Substitutions in an antibody Fv directed at a DUF1491 domain-containing protein

The antibody covers a patch of exposed beta sheet, bordered by two helices and short loops, on a DUF1491 domain-containing protein from Hyphomicrobiales. All structures and outcomes described here are computed predictions, unverified by experiment.

Target sequence: MVRLTSDFWVSALIRKVEGAGGFAYLARRGAGEAGAIFVRVSGCSGRSDLYAPAPQASYDDEADGERRFQRILHEADDLAIGERMEREIRFDPDLWLVELENIGATAEFLALAPEN

Starting heavy chain (HC) and light chain (LC) variable domains: VH: QVQLQQSDAELVKPGASVKISCKASGYTFSMNAMHWAKQKPEQGLEWIGYIYAFYGTIKYNEKFKGKATLTADKSSSTAYMQLNSLTSEDSAVYFCKRRNLDHWGQGTTLTVSS VL: DIQMTQSPASLSVSVGETVTITCRASENIGKGLAWYQQKQGKSPQLLVYAVSNLADGVPSRFSGSGSGTQYSLKINSLQSEDFGSYYCQHVSPNSFTFGGGTRLEIK

The predicted pose of the binder on its target:
């Protein structure tokens, strides 16, 4: 089992969103091989959802290799997004941030962890 | 109300440099990408690049690397584009815009003439 | 490189006519196509995004359609304020490739 590098995964996401008529771009470049990937999704309200890597459920060999995401901010304003990302970058300076606009249903583009 | 106010038209000589400004209001400047585009008279538009001030991320169209330099001043909510080593091919209207589908500045006309 | 070929380059029409402007991509671009209107001396204004969605405030006489490599902007019952230039755009993070434009003039 080989997981895509973060660089390839981000490039593939951007391409998929563009093909569906949405907009995607890199807000912050991280470590190309294995940097954690955060995704900001902007809605028409001017507010955004923020997605972080989901904690992976422990299972035998983690053969899935799929990147899963959890929503860590819901309909947040720019300042809340900025404050959260500042903390996340301080903890992990290797992270990526991709921004998506006009994408409709986020689940079409991101594998989402079940909400608790 | 989102507004992007660009600096006035410029008339410059070949070989000089120019710095065009784009002052943003009505939104959080640093948390939104600012794009730049070039339009030559009677021709289509070309994308130059974007700057994301909060993260310090800058991306250029390969065609404009070395020609354009993008900067931003978060405290004044102003984006800048410097164009170097000007030639007549740089004569155009230059636009700033917020995000991909969003607001445009009014344009800055650059005329490079000997 | 994705090329956008827009036609016609110019068109002379009368108020009340229906016009269609086409845009062809050199490869499949899916729904990644927008249309802009630009009046003389003004900045471009978004008309249509994701092929067929009208931007806010755009009159319903405008419509977009297409898929794959062939896309169209249709203007029903042309009004005097519709004259100007129209551009299609393929949206890409490294290149916002535009068509060459269509100038729409009063006959």
């Amino acid at each position: 089992m080989v997981r895509l590098t973060s660089d390839f995964w981000v490039s593939a996401l951007i391409r998929k969103v563009e093909g569906a008529g949405g907009f995607a771009y890199l807000a912050r470049r991280g470590a190309g091989e294995a940097g954690a990937i955060f995704v900001r999704v902007s809605g028409c309200s001017g507010r955004s959802d923020l997605y972080a890597p989901a904690p992976q459920a422990s299972y035998d060999d983690e053969a899935d290799g799929e990147r899963r995401f959890q929503r860590i901010l819901h309909e947040a304003d720019d300042l809340a997004i900025g404050e959260r990302m500042e903390r996340e970058i301080r903890f992990d300076p290797d992270l990526w941030l991709v921004e998506l606009e006009n994408i409709g249903a986020t689940a079409e583009f991101l594998a989402l962890a079940p909400e608790n | 109300q989102v507004q992007l106010q660009q600096s006035d038209a410029e008339l410059v000589k070949p070989g000089a440099s120019v710095k065009i400004s784009c002052k943003a209001s009505g939104y959080t400047f640093s948390m939104n990408a600012m794009h730049w585009a070039k339009q030559k008279p009677e021709q289509g538009l070309e994308w130059i690049g974007y700057i994301y001030a909060f993260y310090g991320t800058i991306k250029y169209n390969e065609k404009f690397k070395g020609k354009a330099t993008l900067t931003a001043d978060k405290s004044s909510s102003t984006a800048y584009m410097q164009l170097n080593s000007l030639t007549s091919e740089d004569s155009a209207v230059y636009f700033c815009k917020r995000r991909n589908l969003d607001h445009w500045g009014q344009g800055t006309t650059l005329t490079v003439s000997s | 490189d994705i090329q956008m070929t827009q036609s016609p380059a110019s068109l002379s029409v009368s108020v009340g006519e229906t016009v269609t402007i086409t845009c062809r991509a050199s490869e499949n671009i899916g729904k990644g196509l927008a249309w802009y209107q630009q009046k003389q001396g003004k900045s471009p204004q978004l008309l249509v995004y994701a092929v067929s969605n009208l931007a806010d405030g755009v009159p319903s006489r405008f419509s977009g359609s297409g898929s794959g490599t062939q896309y169209s902007l249709k203007i029903n019952s042309l009004q005097s304020e519709d004259f100007g230039s129209y551009y299609c755009q393929h949206v890409s993070p490294n290149s916002f490739t535009f068509g060459g434009g269509t100038r729409l003039e009063i006959k």

Numbering is sequential along each chain. Antibody residues carry HC or LC, and unprefixed residues belong to the target. Initially, HC CDR-H1 meets the helix bearing D78, CDR-H2 lies across the strand from Y25 to R28, and CDR-H3 reaches F23 and E101. The LC covers the helix end and loop around E18 to G21. Each design is compared with the baseline, the best design so far.

The first design substitutes V to D at LC position 91, in CDR-L3, a predicted improvement in binding over the baseline. The aspartate keeps the valine's contact with F23 and adds one with E18, while LC P93 trades E18 for R15. Two neighboring acids would normally repel, so these contacts do not readily explain the gain. The substitution is carried forward.

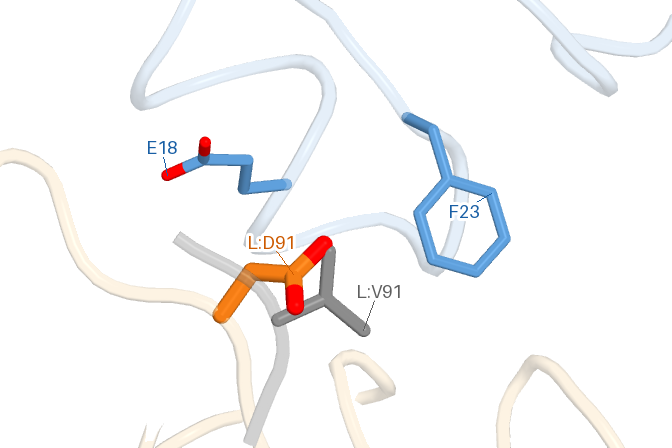
V to D at LC position 91 beside target E18 and F23, with the old side chain gray, the new one orange and target residues blue. In every panel, a dashed line is a polar contact in that particular model; the description keeps to bonds found in a majority of the models.

The next design combines L to I at HC position 101 with G to L at LC position 30, and its predicted binding is weaker. In CDR-H3, HC L101 rests against F23 and N102, whereas isoleucine only grazes E101, perhaps because it branches closer to the backbone. LC L30 makes closer contact with G19, but LC P93 loses R15. Neither substitution is kept.

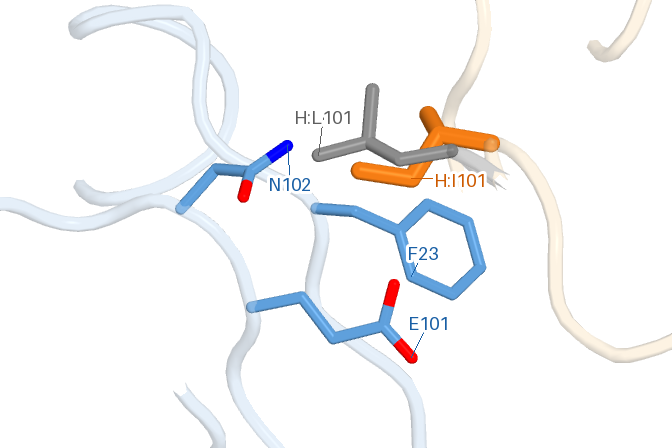
L to I at HC position 101, with target F23, E101 and N102.

For Y to L at HC position 55, K to L at LC position 31 and G to D at LC position 32, our model estimates greatly diminished binding. HC Y55 spans A27, R28 and a hydrophobic patch of M85, I89 and L97, while the shorter leucine reaches only A27 and R28. The backbone hydrogen bond from LC position 31 to G19 disappears, and LC D32 brings a negative charge near E18. Any of these may contribute, and the baseline stands.

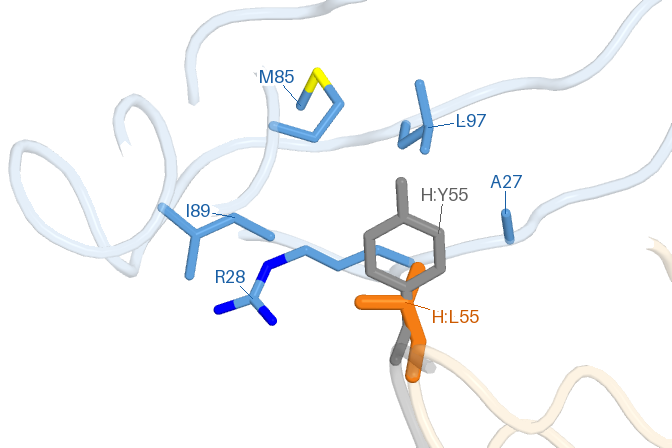
Y to L at HC position 55, with target A27, R28, M85, I89 and L97.

A variant with T to L at HC position 57 and I to E at LC position 29 is predicted to bind less tightly than the baseline. Leucine still touches A27 but lacks the hydroxyl with which threonine can hydrogen bond to that residue's backbone. HC Y50 also loses its bond to the L26 backbone, suggesting a looser hold on the strand. LC position 29 gives up only a marginal contact with G19. The pair is dropped.

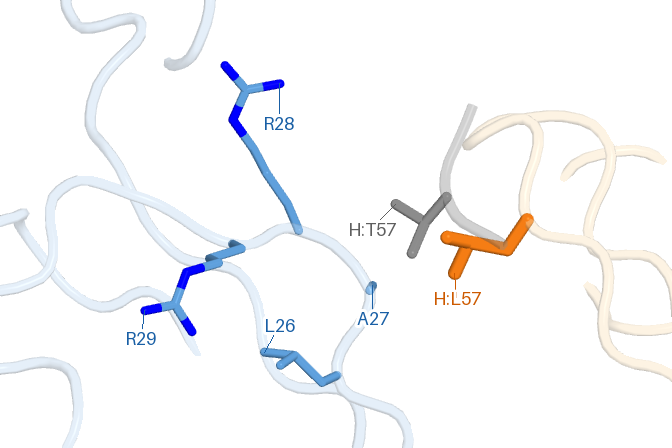
T to L at HC position 57, with target L26, A27, R28 and R29.

With R to S at HC position 99 and F to R at LC position 96, the predicted binding outlook is positive. HC R99 contacts E101 but also sits near the like-charged R40. Serine removes that probable repulsion and hydrogen bonds to Y25 and E101. LC R96 lightly touches A24, where phenylalanine had no stable contact. The serine offers the clearer explanation, although its effect is not isolated. Both substitutions enter the baseline.

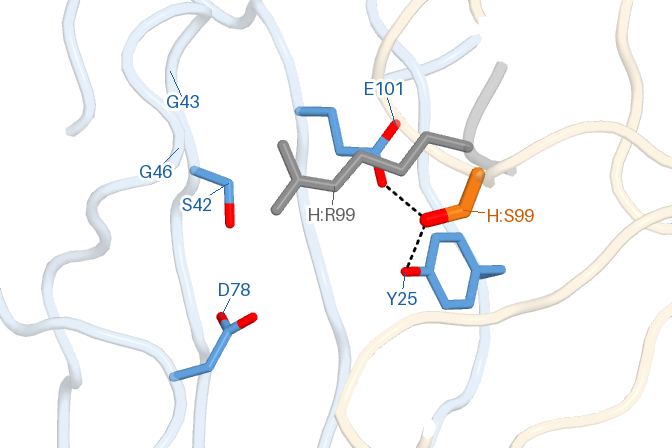
R to S at HC position 99, with target Y25, G43, D78 and E101.

In terms of predicted binding, S to V at HC position 99 with I to N at LC position 29 is a step backward. Valine retains contact with Y25 but has no hydroxyl, and the hydrogen bonds to Y25 and E101 vanish. LC N29 loses the faint contact with G19. The result suggests that HC position 99 benefits from polarity as well as small size, and the baseline is retained.

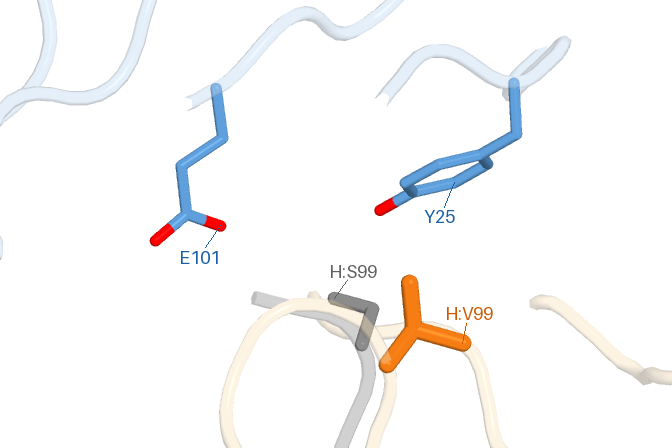
S to V at HC position 99, with target Y25 and E101.

Combining T to V at HC position 57, G to H at LC position 32 and S to R at LC position 92 gives far weaker predicted binding. No reliable placement on the target emerges, so the new contacts are unknown. Valine lacks the threonine hydroxyl, and the LC substitutions may crowd the region around E18 and G19. None is adopted.

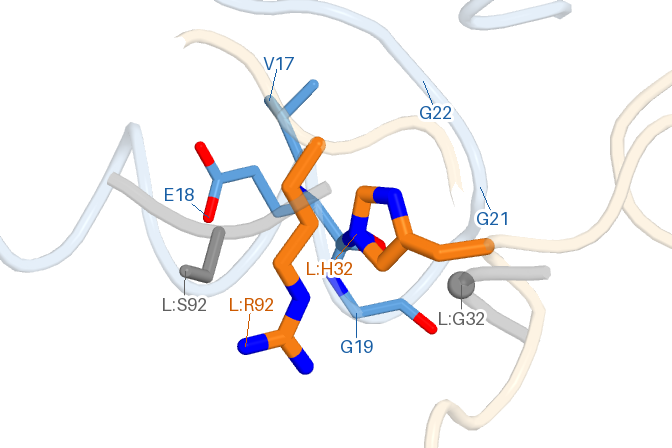
G to H at LC position 32 and S to R at LC position 92, with target E18, G19 and G21.

The model estimates that A to K at HC position 33, Y to F at HC position 52 and Y to W at HC position 55 together sharply reduce binding. The binding geometry is again unresolved. Lysine puts a long, charged side chain where alanine meets Y25, phenylalanine cannot reproduce the hydrogen bonds of HC Y52 to R40 and E99, and tryptophan adds bulk. Their effects cannot be separated, and the baseline is unchanged.

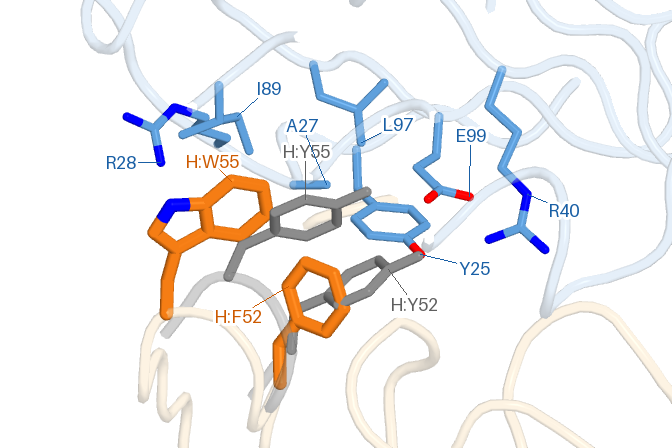
Y to W at HC position 55 and Y to F at HC position 52, with target Y25, R40, I89 and E99.

Taken alone, N to W at HC position 100 is expected to leave binding about as tight as the baseline's. Tryptophan lies against F23 and N102, but the asparagine's contact and backbone hydrogen bond with E101 are lost, as is the bond from HC S99 to Y25. The added packing appears to offset the lost bonds, and the baseline stays.

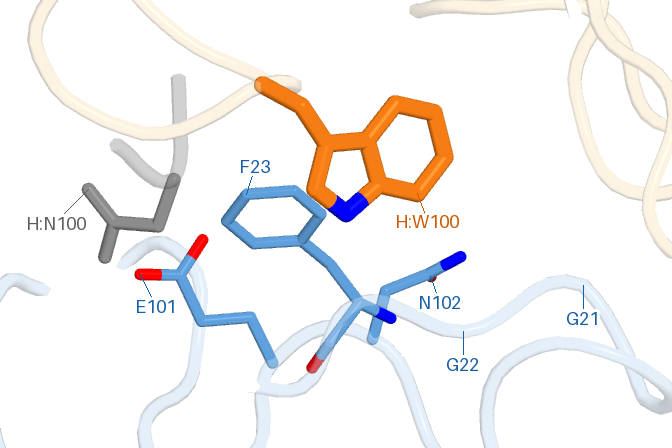
N to W at HC position 100, with the old binder overlaid on the new pose near target F23, E101 and N102.

For A to L at HC position 33, Y to R at LC position 49 and A to E at LC position 50, the predicted outlook is strongly negative. HC L33 still meets Y25, the framework residue LC R49 finds no stable partner, and LC E50 exchanges contact with G21 for a hydrogen bond to N102. The antibody shifts, gaining CDR-L3 contacts but losing the backbone bond from HC M31 to R40, the packing of HC Y50 against Y25 and the bond from HC S99 to Y25. The larger side chains may displace the HC, and the design is discarded.

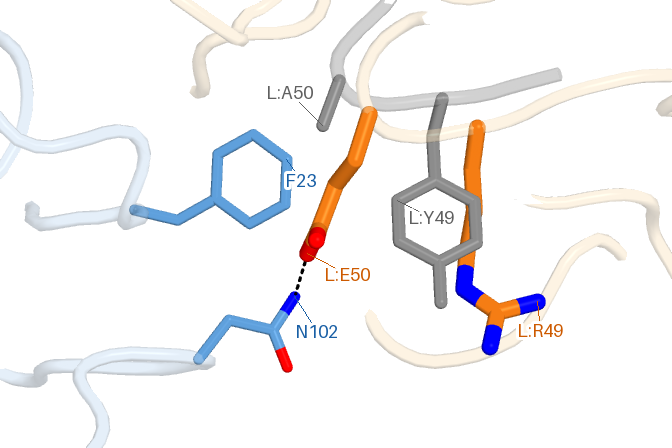
A to E at LC position 50 and Y to R at LC position 49, with the old binder overlaid on the new pose near target F23 and N102.

Y to K at HC position 50 with R to K at LC position 96 is a large step backward in predicted binding. HC K50 preserves the hydrogen bond to the L26 backbone but not the packing against Y25, which HC A33 also loses. LC K96 no longer reaches A24. The aromatic ring therefore seems to supply something that a hydrogen bond alone does not. Neither lysine is kept.

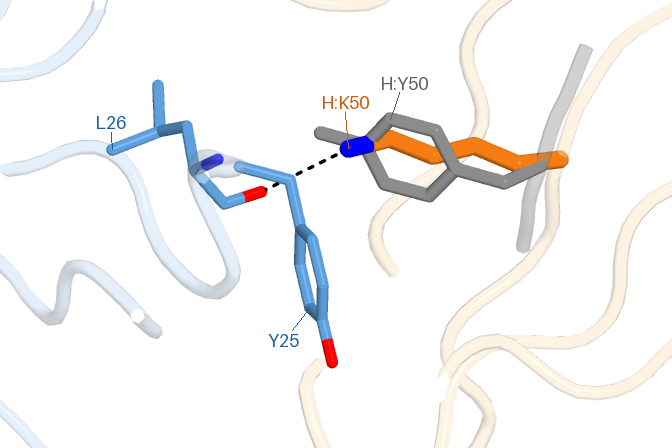
Y to K at HC position 50, with target Y25 and L26.

S to N at LC position 92 gives predicted binding roughly equivalent to the baseline's. Both small polar side chains only brush E18, so the exchange probably matters little to the interface. Serine is retained.

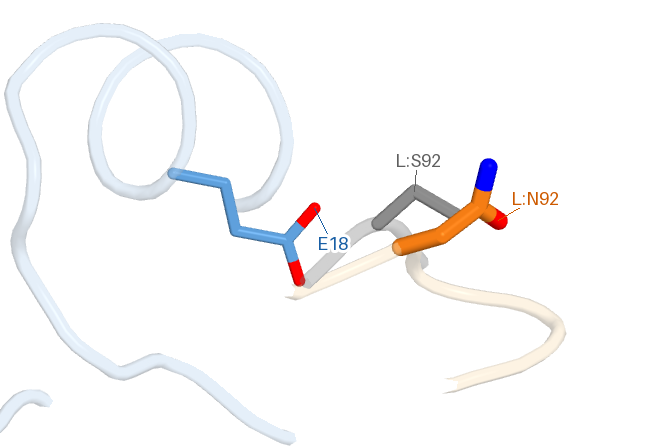
S to N at LC position 92, with target E18.

The model estimates that Y to G at HC position 52 greatly diminishes binding. The tyrosine lies against Y25, A27 and E99 and hydrogen bonds to R40 and E99, all of which glycine forfeits. HC S99 also loses Y25, and HC F54 loses G82. This single substitution points to HC Y52 as an anchor that also supports its neighbors, and the tyrosine stays.

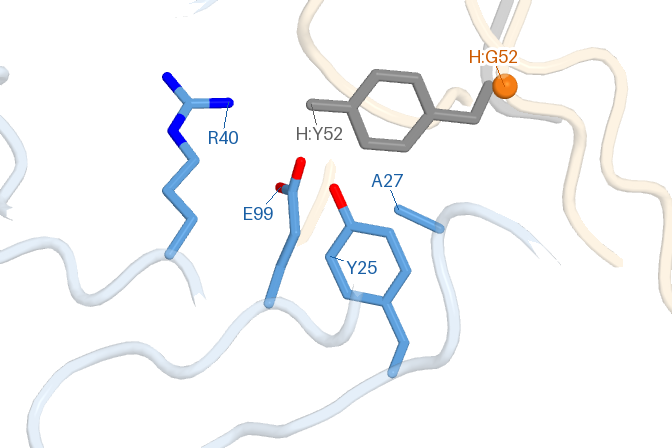
Y to G at HC position 52, with target Y25, A27, R40 and E99.

A variant carrying A to Y at HC position 33, Y to N at HC position 52 and P to R at LC position 93 is predicted to bind less tightly than the baseline. HC N52 scarcely reaches E99, but HC Y33 contacts Y25 and hydrogen bonds to E99, perhaps partly replacing the missing ring. HC Y50 loses its bond to L26, and HC Y55 loses R28 and M85. LC R93 gains a backbone hydrogen bond with E18 but approaches the like-charged R29. The baseline holds.

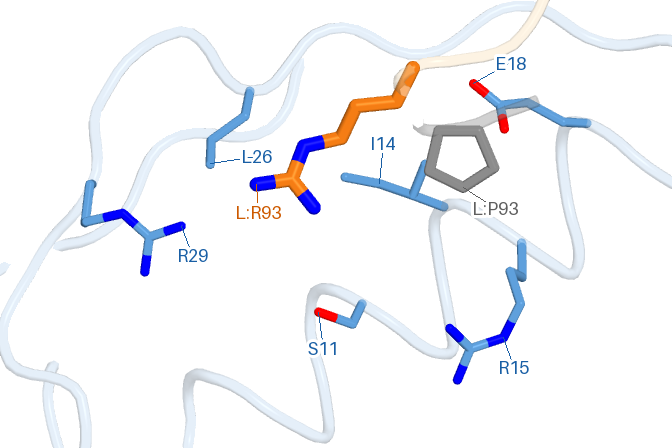
P to R at LC position 93, with target I14, R15, E18 and R29.

With Y to F at HC position 55 and T to D at HC position 57, the predicted outlook is markedly negative. Phenylalanine preserves the tyrosine's contacts except for M85. Aspartate loses both the packing and the hydrogen bond at A27, possibly because a carboxylate cannot donate to a backbone carbonyl. That looks like the larger disruption, although the two effects cannot be separated. Both substitutions are dropped.

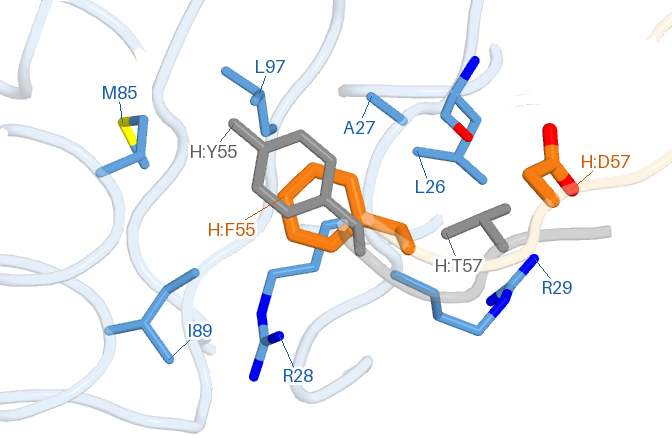
Y to F at HC position 55 and T to D at HC position 57, with target L26, A27, M85 and I89.

In terms of predicted binding, N to Y at HC position 32, F to L at HC position 54 and N to W at HC position 100 together improve on the baseline. HC N32 hydrogen bonds to D78, whereas the longer tyrosine bonds to and packs against both D78 and R40. HC W100 contacts E101 and N102, this time preserving the backbone bond to E101, and HC A33 gains a backbone bond to Y25. Against this, HC L54 loses G82, HC Y52 loses its bond to R40, and HC Y55 loses A27 and M85. Since tryptophan alone appears neutral, HC Y32 is a plausible but unproven source of the gain. All three are carried forward.

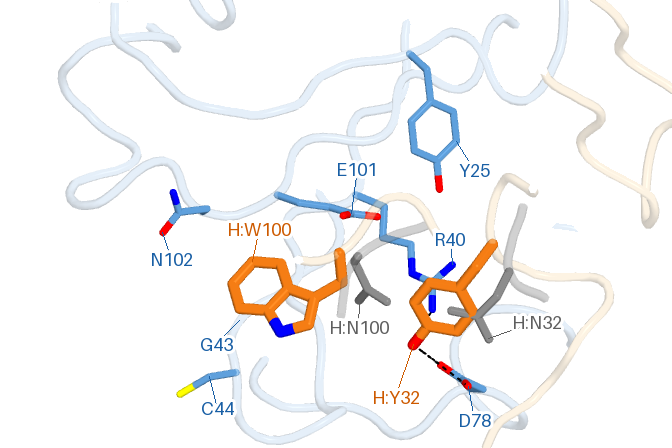
N to W at HC position 100 and N to Y at HC position 32, with target R40, D78, E101 and N102.

I to V at LC position 29 yields about the same predicted binding. Both hydrophobic residues make only glancing contact with G19, so removing a methyl group likely changes little. Isoleucine remains.

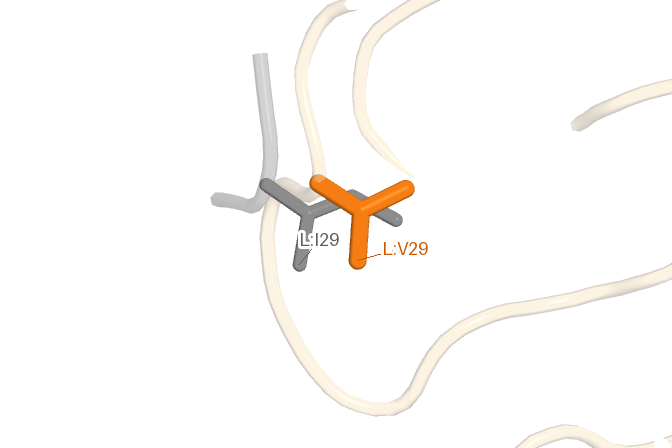
I to V at LC position 29, with no target residue close enough to be drawn.

The best design carries HC Y32, HC L54, HC S99, HC W100, LC D91 and LC R96. It is predicted to bind far better than the starting antibody, with a confidently modelled interface in which LC R96 forms a salt bridge with E18, possibly offsetting the repulsion from LC D91.

Best design: VH: QVQLQQSDAELVKPGASVKISCKASGYTFSMYAMHWAKQKPEQGLEWIGYIYALYGTIKYNEKFKGKATLTADKSSSTAYMQLNSLTSEDSAVYFCKRSWLDHWGQGTTLTVSS VL: DIQMTQSPASLSVSVGETVTITCRASENIGKGLAWYQQKQGKSPQLLVYAVSNLADGVPSRFSGSGSGTQYSLKINSLQSEDFGSYYCQHDSPNSRTFGGGTRLEIK

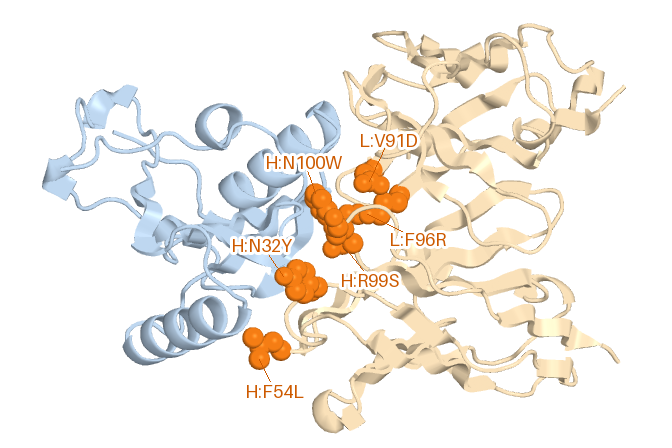
The final complex, with the target pale blue, the antibody pale orange and side chains that differ from the start as orange spheres.

The predictions favor a binder that surrounds Y25 and hydrogen bonds to the backbone of its strand. This calls for tyrosines at HC positions 50 and 52, alanine at HC position 33, and threonine at HC position 57 facing A27. They also favor tyrosine at HC position 55 toward I89, tyrosine at HC position 32 bridging R40 and D78, and a small polar residue at HC position 99 beside E101. On the LC, they favor aspartate at position 91, arginine at position 96, and backbone bonds from positions 31 and 32 to G19. Conservative changes at LC positions 29 and 92 appear tolerated. The clearest change to avoid is removing the HC Y52 side chain. Combined substitutions also argue, less directly, against losing the hydroxyls at HC positions 57 and 99, placing positive charge near R40, and enlarging HC A33 or LC G32.